User: One arginine on this target is touched by both interface helices of my starting minibinder. The target is O-succinylbenzoic acid (OSB) synthetase from Oceanimonas, or possibly one domain of it.

Target sequence: MSVSVYRYSLPLTKEKVIDGIALRRRHGFYVNMNGHWGEVAPSATADPAATETELLAASEQLDAGLEPNATLPWVRFGLGCAQTPLVTSPATSLPLLEGERESIIRAWRCRRVHPTQAWLTLTGDVQFDAGLVRELSILVPGLRLILDAGGRLNEQQLIGLWRHIDGRSVDWLLDPGADEAITRALAREHGWPVALSADRCGNGTPAVFEELKALVLRPSLLGEPALCRQLANAARAKGLKVMLAGNLESGLAHQHIAQLAGELTPERPALLDGLRYLLHSGVTTQGQPDPQHLTLIYGPDCL

Starting binder: DDDDDFFEDILEIAYDFAQENGDAPLLELVHQFKQAFQKFRDGKDDDDDDDDDRDDLFEAFARLLNYLLDRFRR

Here is the predicted structure of the unmutated complex.
């Protein structure tokens, strides 16, 4: 077994706040196992030292012919991807709308083909969020919105938002509560159509209730591709829609998540718009890690 | 600023087209153009204007444009 590990640090086009953390650079790792690549893209709140320590220990175990003892979801995803060749299977991506209103509206007007669905990250500023939802509805009649609350809005913000928009344009309100139980309580009390992120559920699939419409899978936050397949199948068996989403990964995990989405959810778009926010995608035109942005930290240089 | 708006519009259009069609070479050209544009913008407030940054920006733009023209000829 030949294992190589590289650290990457990719600049963003501008500062981006994720889970309350302001980021100017995206940090992560690429692992090569016998010529196959995987990406380890930690969550914004992850301890960078803990991720690197686990990945290096797992790499030493793999070099020794042992099963790696990996527990971090993004480490398991990266190692799992490094064991499977990429096969091109494009997935449709829906736009991610966040940031300044003017930029969002200008980008929307410039599209040659208008999408029928979009993902909007809520700020919690009811006037701003509601105004944007209303303006998008005028520009594209019939547009469907996923409104991502990210568990960061309180009940009064959500009530205020819902009061000032046409809920018929909303596919679901994603993660209105900080966890599954709070989301269920809010959805049942107010009759809101909701989705849950699987990484916020205790066993990855929630108990079903009437208002729960969908489960969102972010593979880097869940684990290896086989686990993502199991979760998608379990959710569908419960009658839930499934949607895959990125978590601001580089161009390598983007390809792996696109492949998974083409396999698991060919009938619907996925959220794969994160490369828009990177200054460097981290990959070459052939889709391989770009050596110009890498530091080798384990094993032989294979680039 | 009108030039900045123009380049930002081109970036968004090219990015969306590359994503819509799974065109990895175009996506990389978009990222190269982003890099040149950021470098040019970062140098704009410097009284010692850098002609090399401007030339790099227009070269990156030309590569993007030539790729698109060649693609639509085929």

What surrounds that arginine?

Expert: It is the target's R276, which pairs with the binder's E12 and D16 and hydrogen bonds through its backbone to the binder's Y15 and K34. Binder helix 1 also faces target R106 and R111, while helix 2 follows the target loop around L279 and H280. Every structure and binding effect here is computed, and however reasonable it looks, none is measured.

User: What does H31→F do, in helix 2?

Expert: It is predicted to bind much better, and becomes the current lead. H31 hydrogen bonds to the backbone of target L275 and touches H280 and S281. Phenylalanine gives up the bond but stays against those residues and also reaches L278 and L279. A larger, nonpolar ring probably suits this leucine-rich patch.

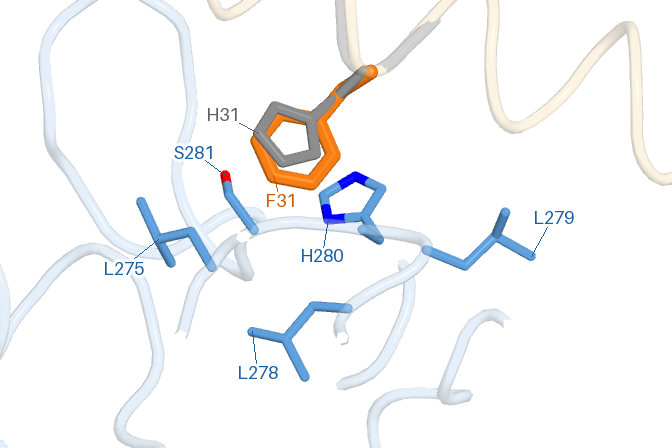
H31→F beside target L275, L278, L279, H280 and S281, with the old side chain gray, the new one orange and target residues blue. Each close-up shows one of several predicted models, with close polar atoms joined by dashes; the text follows the consensus of the predictions, so the two can differ.

User: And K34→F, a turn further along?

Expert: The modelled interaction gets far weaker, so K34 stays. The lysine hydrogen bonds to the backbone of target L275, R276 and L278, something phenylalanine cannot do. The variant has no reliable placement on the target, so blaming those bonds is an inference.

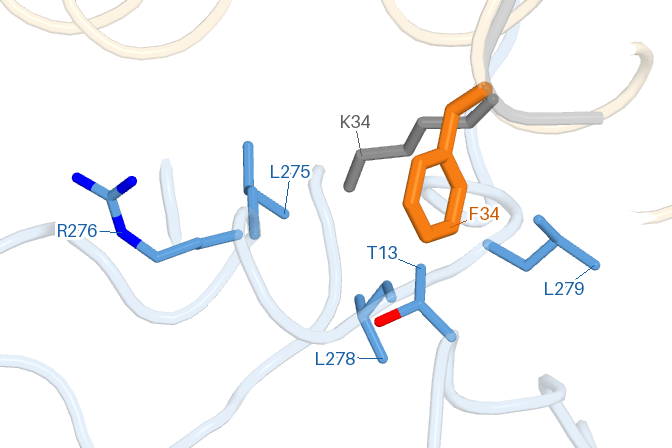
K34→F overlaid on the lead's pose, with target T13, L275, R276, L278 and L279.

User: How about Y15→L in helix 1?

Expert: The calculation disfavors it. Y15 lies against target D273, L275 and R276, hydrogen bonding to D273 and to the backbone of both D273 and R276. Leucine, shorter and without a hydroxyl, keeps only a contact with R276.

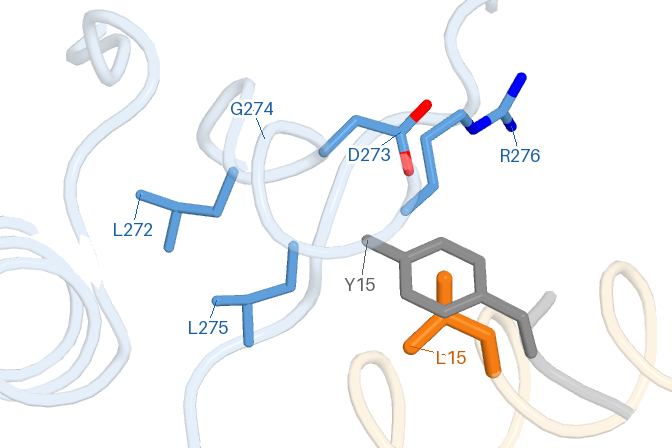
Y15→L near target D273, L275 and R276.

User: The next trial combines I13→F and D16→Q, both in helix 1.

Expert: The pair is predicted to bind better, and joins F31 in the current lead. F13 rests on target C110, as isoleucine does. D16 forms salt bridges with target R111 and R276 but sits close to the like-charged D273. Neutral glutamine trades those bridges for a hydrogen bond to R111 and avoids the repulsion. The binder's D9 also gains a salt bridge to target R109. Relief of repulsion may help, but neither mutation is tested alone.

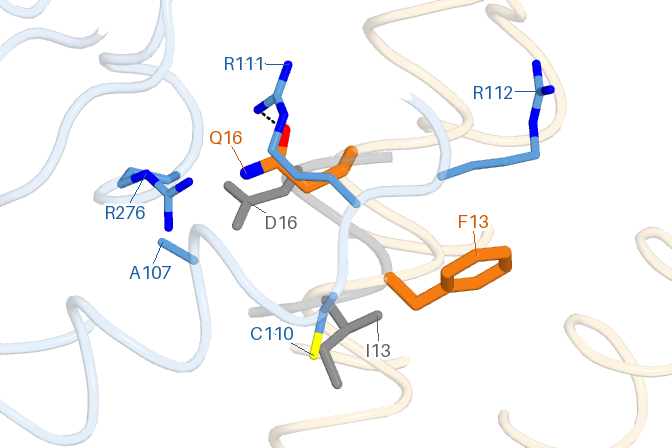
I13→F and D16→Q with target A107, C110, R111, R112 and R276.

User: What does Y15→L do on this new lead?

Expert: Here it is predicted to bind much worse. Again the hydrogen bonds vanish and only the contact with target R276 remains, while binder E8 picks up a salt bridge to target R106. A loss in both backgrounds suggests that tyrosine's reach and hydroxyl matter, though the contacts do not explain why this loss is larger.

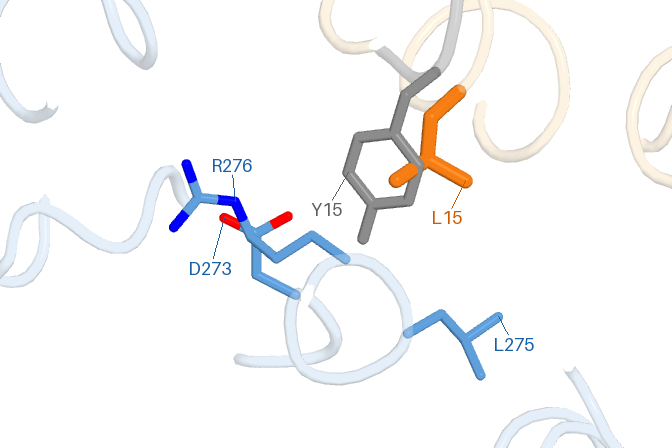
Y15→L with target D273, L275 and R276.

User: What about E20→D in helix 1 with Q35→W in helix 2?

Expert: The modelled interaction gets weaker, and neither is kept. D20 preserves glutamate's salt bridge to target R111. Q35 hydrogen bonds to target H280 and the L279 backbone, whereas tryptophan leans on L279 and H293 without either bond. That makes position 35 the likelier cause, although the trial cannot separate them.

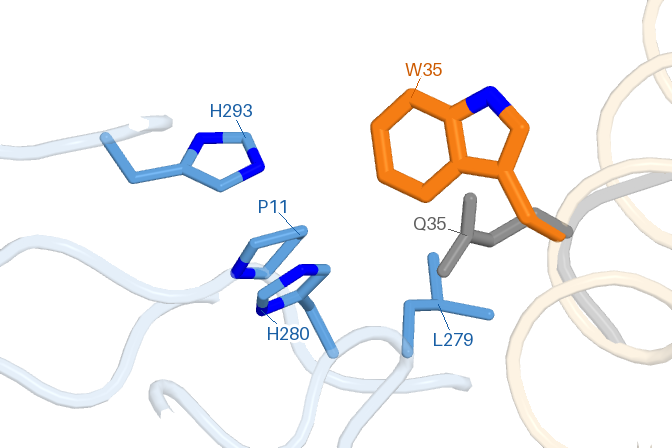
Q35→W among target P11, L279, H280 and H293.

User: And F31→I with Q38→Y, both in helix 2?

Expert: This combination is strongly disfavored by the calculation. Isoleucine touches only target H280, losing the ring's contacts with the leucines and S281. Y38 lies against target T13 and L279 but lacks glutamine's hydrogen bond to the T13 backbone. Either could contribute, and the change at 31 hints that being hydrophobic is not enough without a ring's breadth.

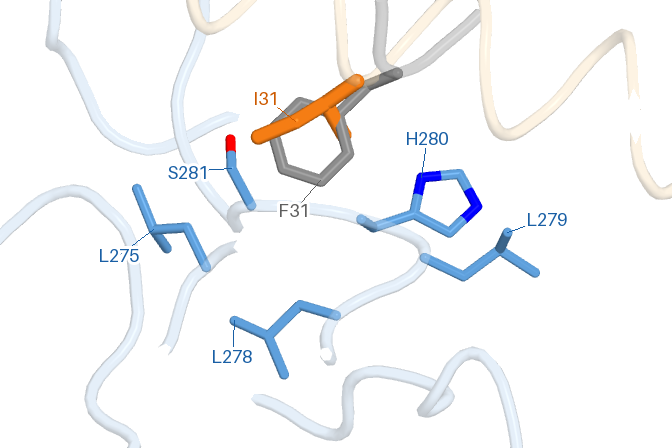
F31→I with target L275, L278, L279, H280 and S281.

User: How does E12→D in helix 1 fare with A24→L in helix 2?

Expert: That variant is predicted to bind worse. E12 makes a salt bridge with target R276 while lying along R106, A107 and C110. The shorter aspartate keeps only the bridge. L24 merely grazes target T285, which alanine sits against. Binder D5, E8 and D9 also lose contacts with target R106 and R109. Glutamate's length may help seat helix 1, but L24 could share the blame.

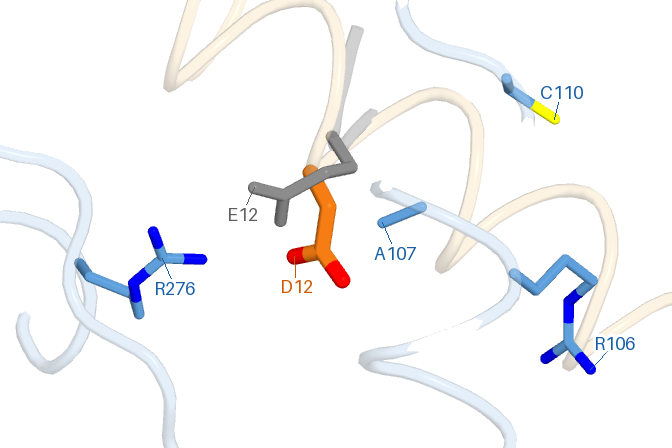
E12→D with target R106, A107, C110 and R276.

User: What happens with E12→R and, in helix 2, E28→Q?

Expert: The modelled interaction becomes much weaker. R12 loses the salt bridge to target R276 and only brushes S103, and the same contacts from binder D5, E8 and D9 disappear. Q28 still touches target T285. The charge reversal is the likelier culprit, since it puts a positive side chain among the target's arginines.

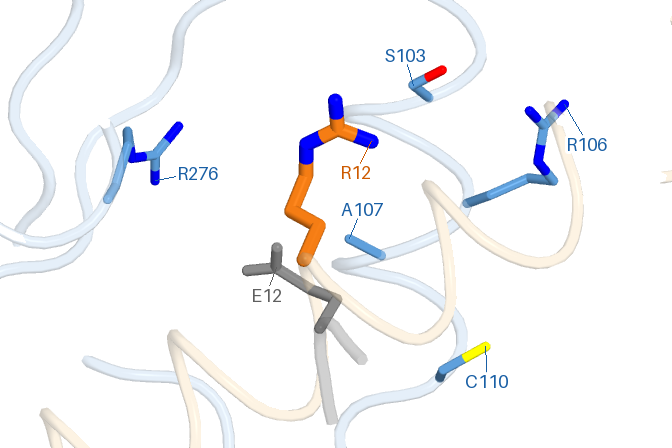
E12→R with target S103, R106, A107, C110 and R276.

User: And E20→Y together with Q38→K?

Expert: They are disfavored by the calculation. Y20 exchanges the salt bridge with target R111 for contact with P115. K38 still touches target L279 but loses the hydrogen bond to T13. The binder also shifts, with its Q19 forming a backbone hydrogen bond to target S93 and helix 1 losing contacts with R106 and R109. With so much moving, neither mutation can be singled out.

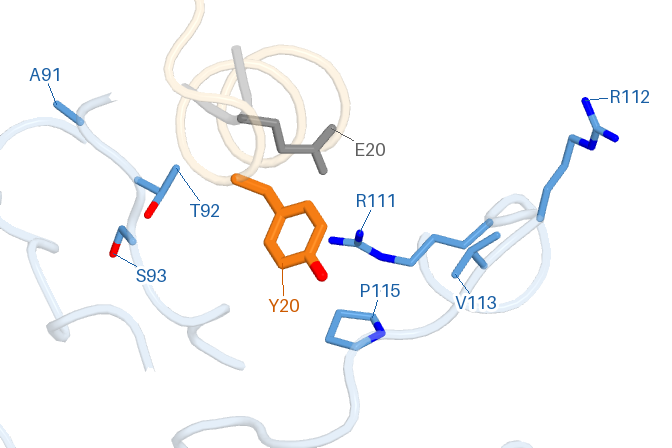
E20→Y near target S93, R111, R112 and P115.

User: What about Y15→E with F17→Y, both in helix 1?

Expert: Predicted binding is far worse, and the variant has no dependable position on the target. In the current lead, F17 rests against target R112 and Y15 bonds to D273. Glutamate at 15 would remove the ring and bring a negative charge near that aspartate, a plausible cause, though Y17's part is unknown.

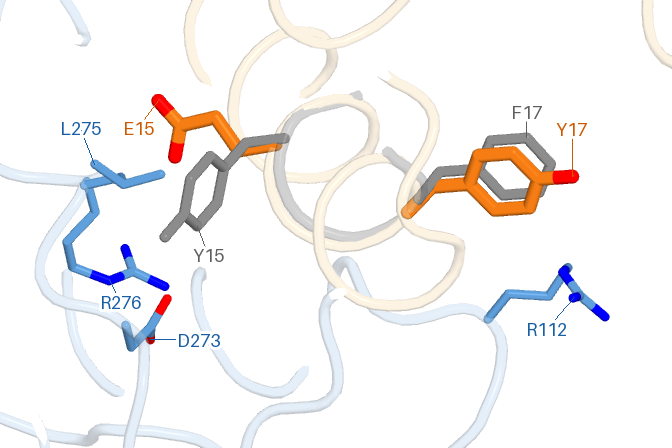
Y15→E and F17→Y overlaid on the lead's pose, with target R112, D273, L275 and R276.

User: What does Q38→H do alone?

Expert: The modelled interaction is essentially unchanged, and the current lead keeps Q38. Histidine preserves the hydrogen bond to the target's T13 backbone and the contact with L279, and lies against T13 too. It seems to do glutamine's job about equally well.

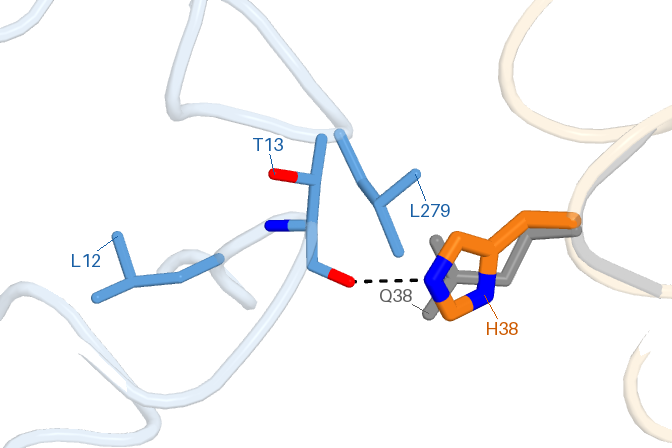
Q38→H beside target L12, T13 and L279.

User: And E12→Y with K34→W?

Expert: The calculation heavily disfavors this pair and cannot place the variant with confidence. The mutations replace both the acid that pairs with target R276 and the amine that bonds to its backbone. Since an aromatic at 34 is very costly on its own, this says little about tyrosine at 12.

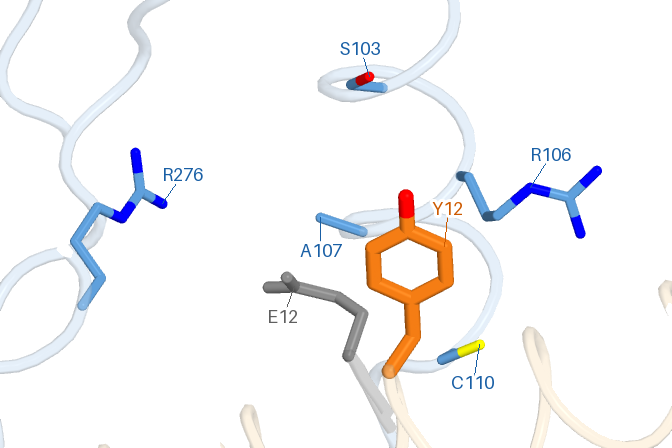
E12→Y with target S103, R106, A107, C110 and R276.

User: How about E8→A, early in helix 1?

Expert: It is predicted to bind about the same, so E8 stays. Alanine touches target R106 just as glutamate does. Binder D5 and D9 supply the salt bridges to that arginine in the current lead, which may be why this charge is dispensable.

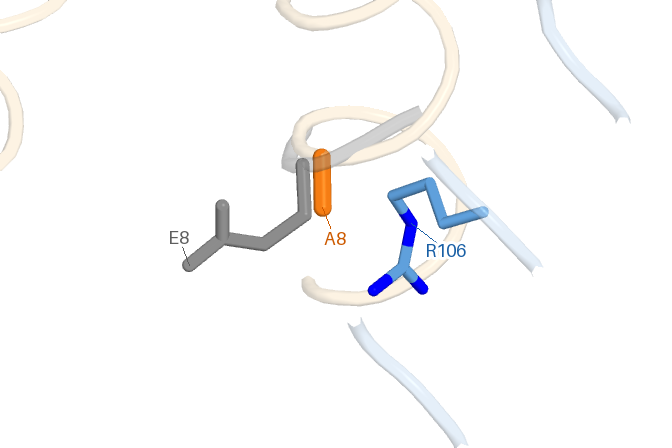
E8→A next to target R106.

User: And K34→H?

Expert: The modelled interaction weakens sharply, leaving no trustworthy pose. Histidine can donate hydrogen bonds, but it is shorter than lysine and mostly neutral. It probably cannot replace a long, charged side chain reaching the backbone of target L275, R276 and L278.

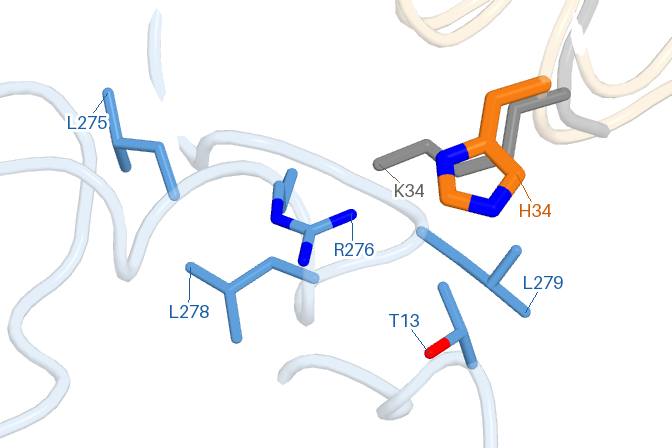
K34→H with target T13, L275, R276, L278 and L279.

User: Which design comes out best?

Expert: The one carrying H31→F, I13→F and D16→Q. It is predicted to bind much better than the start, with a confidently modelled interface.

Final binder: DDDDDFFEDILEFAYQFAQENGDAPLLELVFQFKQAFQKFRDGKDDDDDDDDDRDDLFEAFARLLNYLLDRFRR

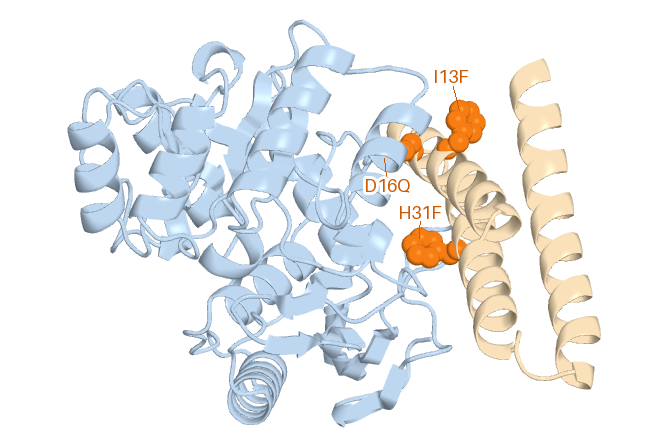
The whole final complex, with the target pale blue, the binder pale orange and the side chains that differ from the start as orange spheres.

User: So what does this target want from a binder?

Expert: The predictions most clearly favor phenylalanine at binder position 31 against the target's leucines, lysine at 34 bonding to the nearby backbone, and tyrosine at 15 reaching target D273 and R276. They disfavor rings at 34 and leucine at 15.

Paired mutations give less certain support for the binder's E12 and E20 facing target arginines, Q35 bonding to target L279 and H280, and F13 together with a neutral Q16. Binder position 38 accepts glutamine or histidine, both bonding to target T13, and position 8 tolerates alanine. The calculations suggest avoiding a positive charge at 12, isoleucine at 31, and acids close to the target's D273.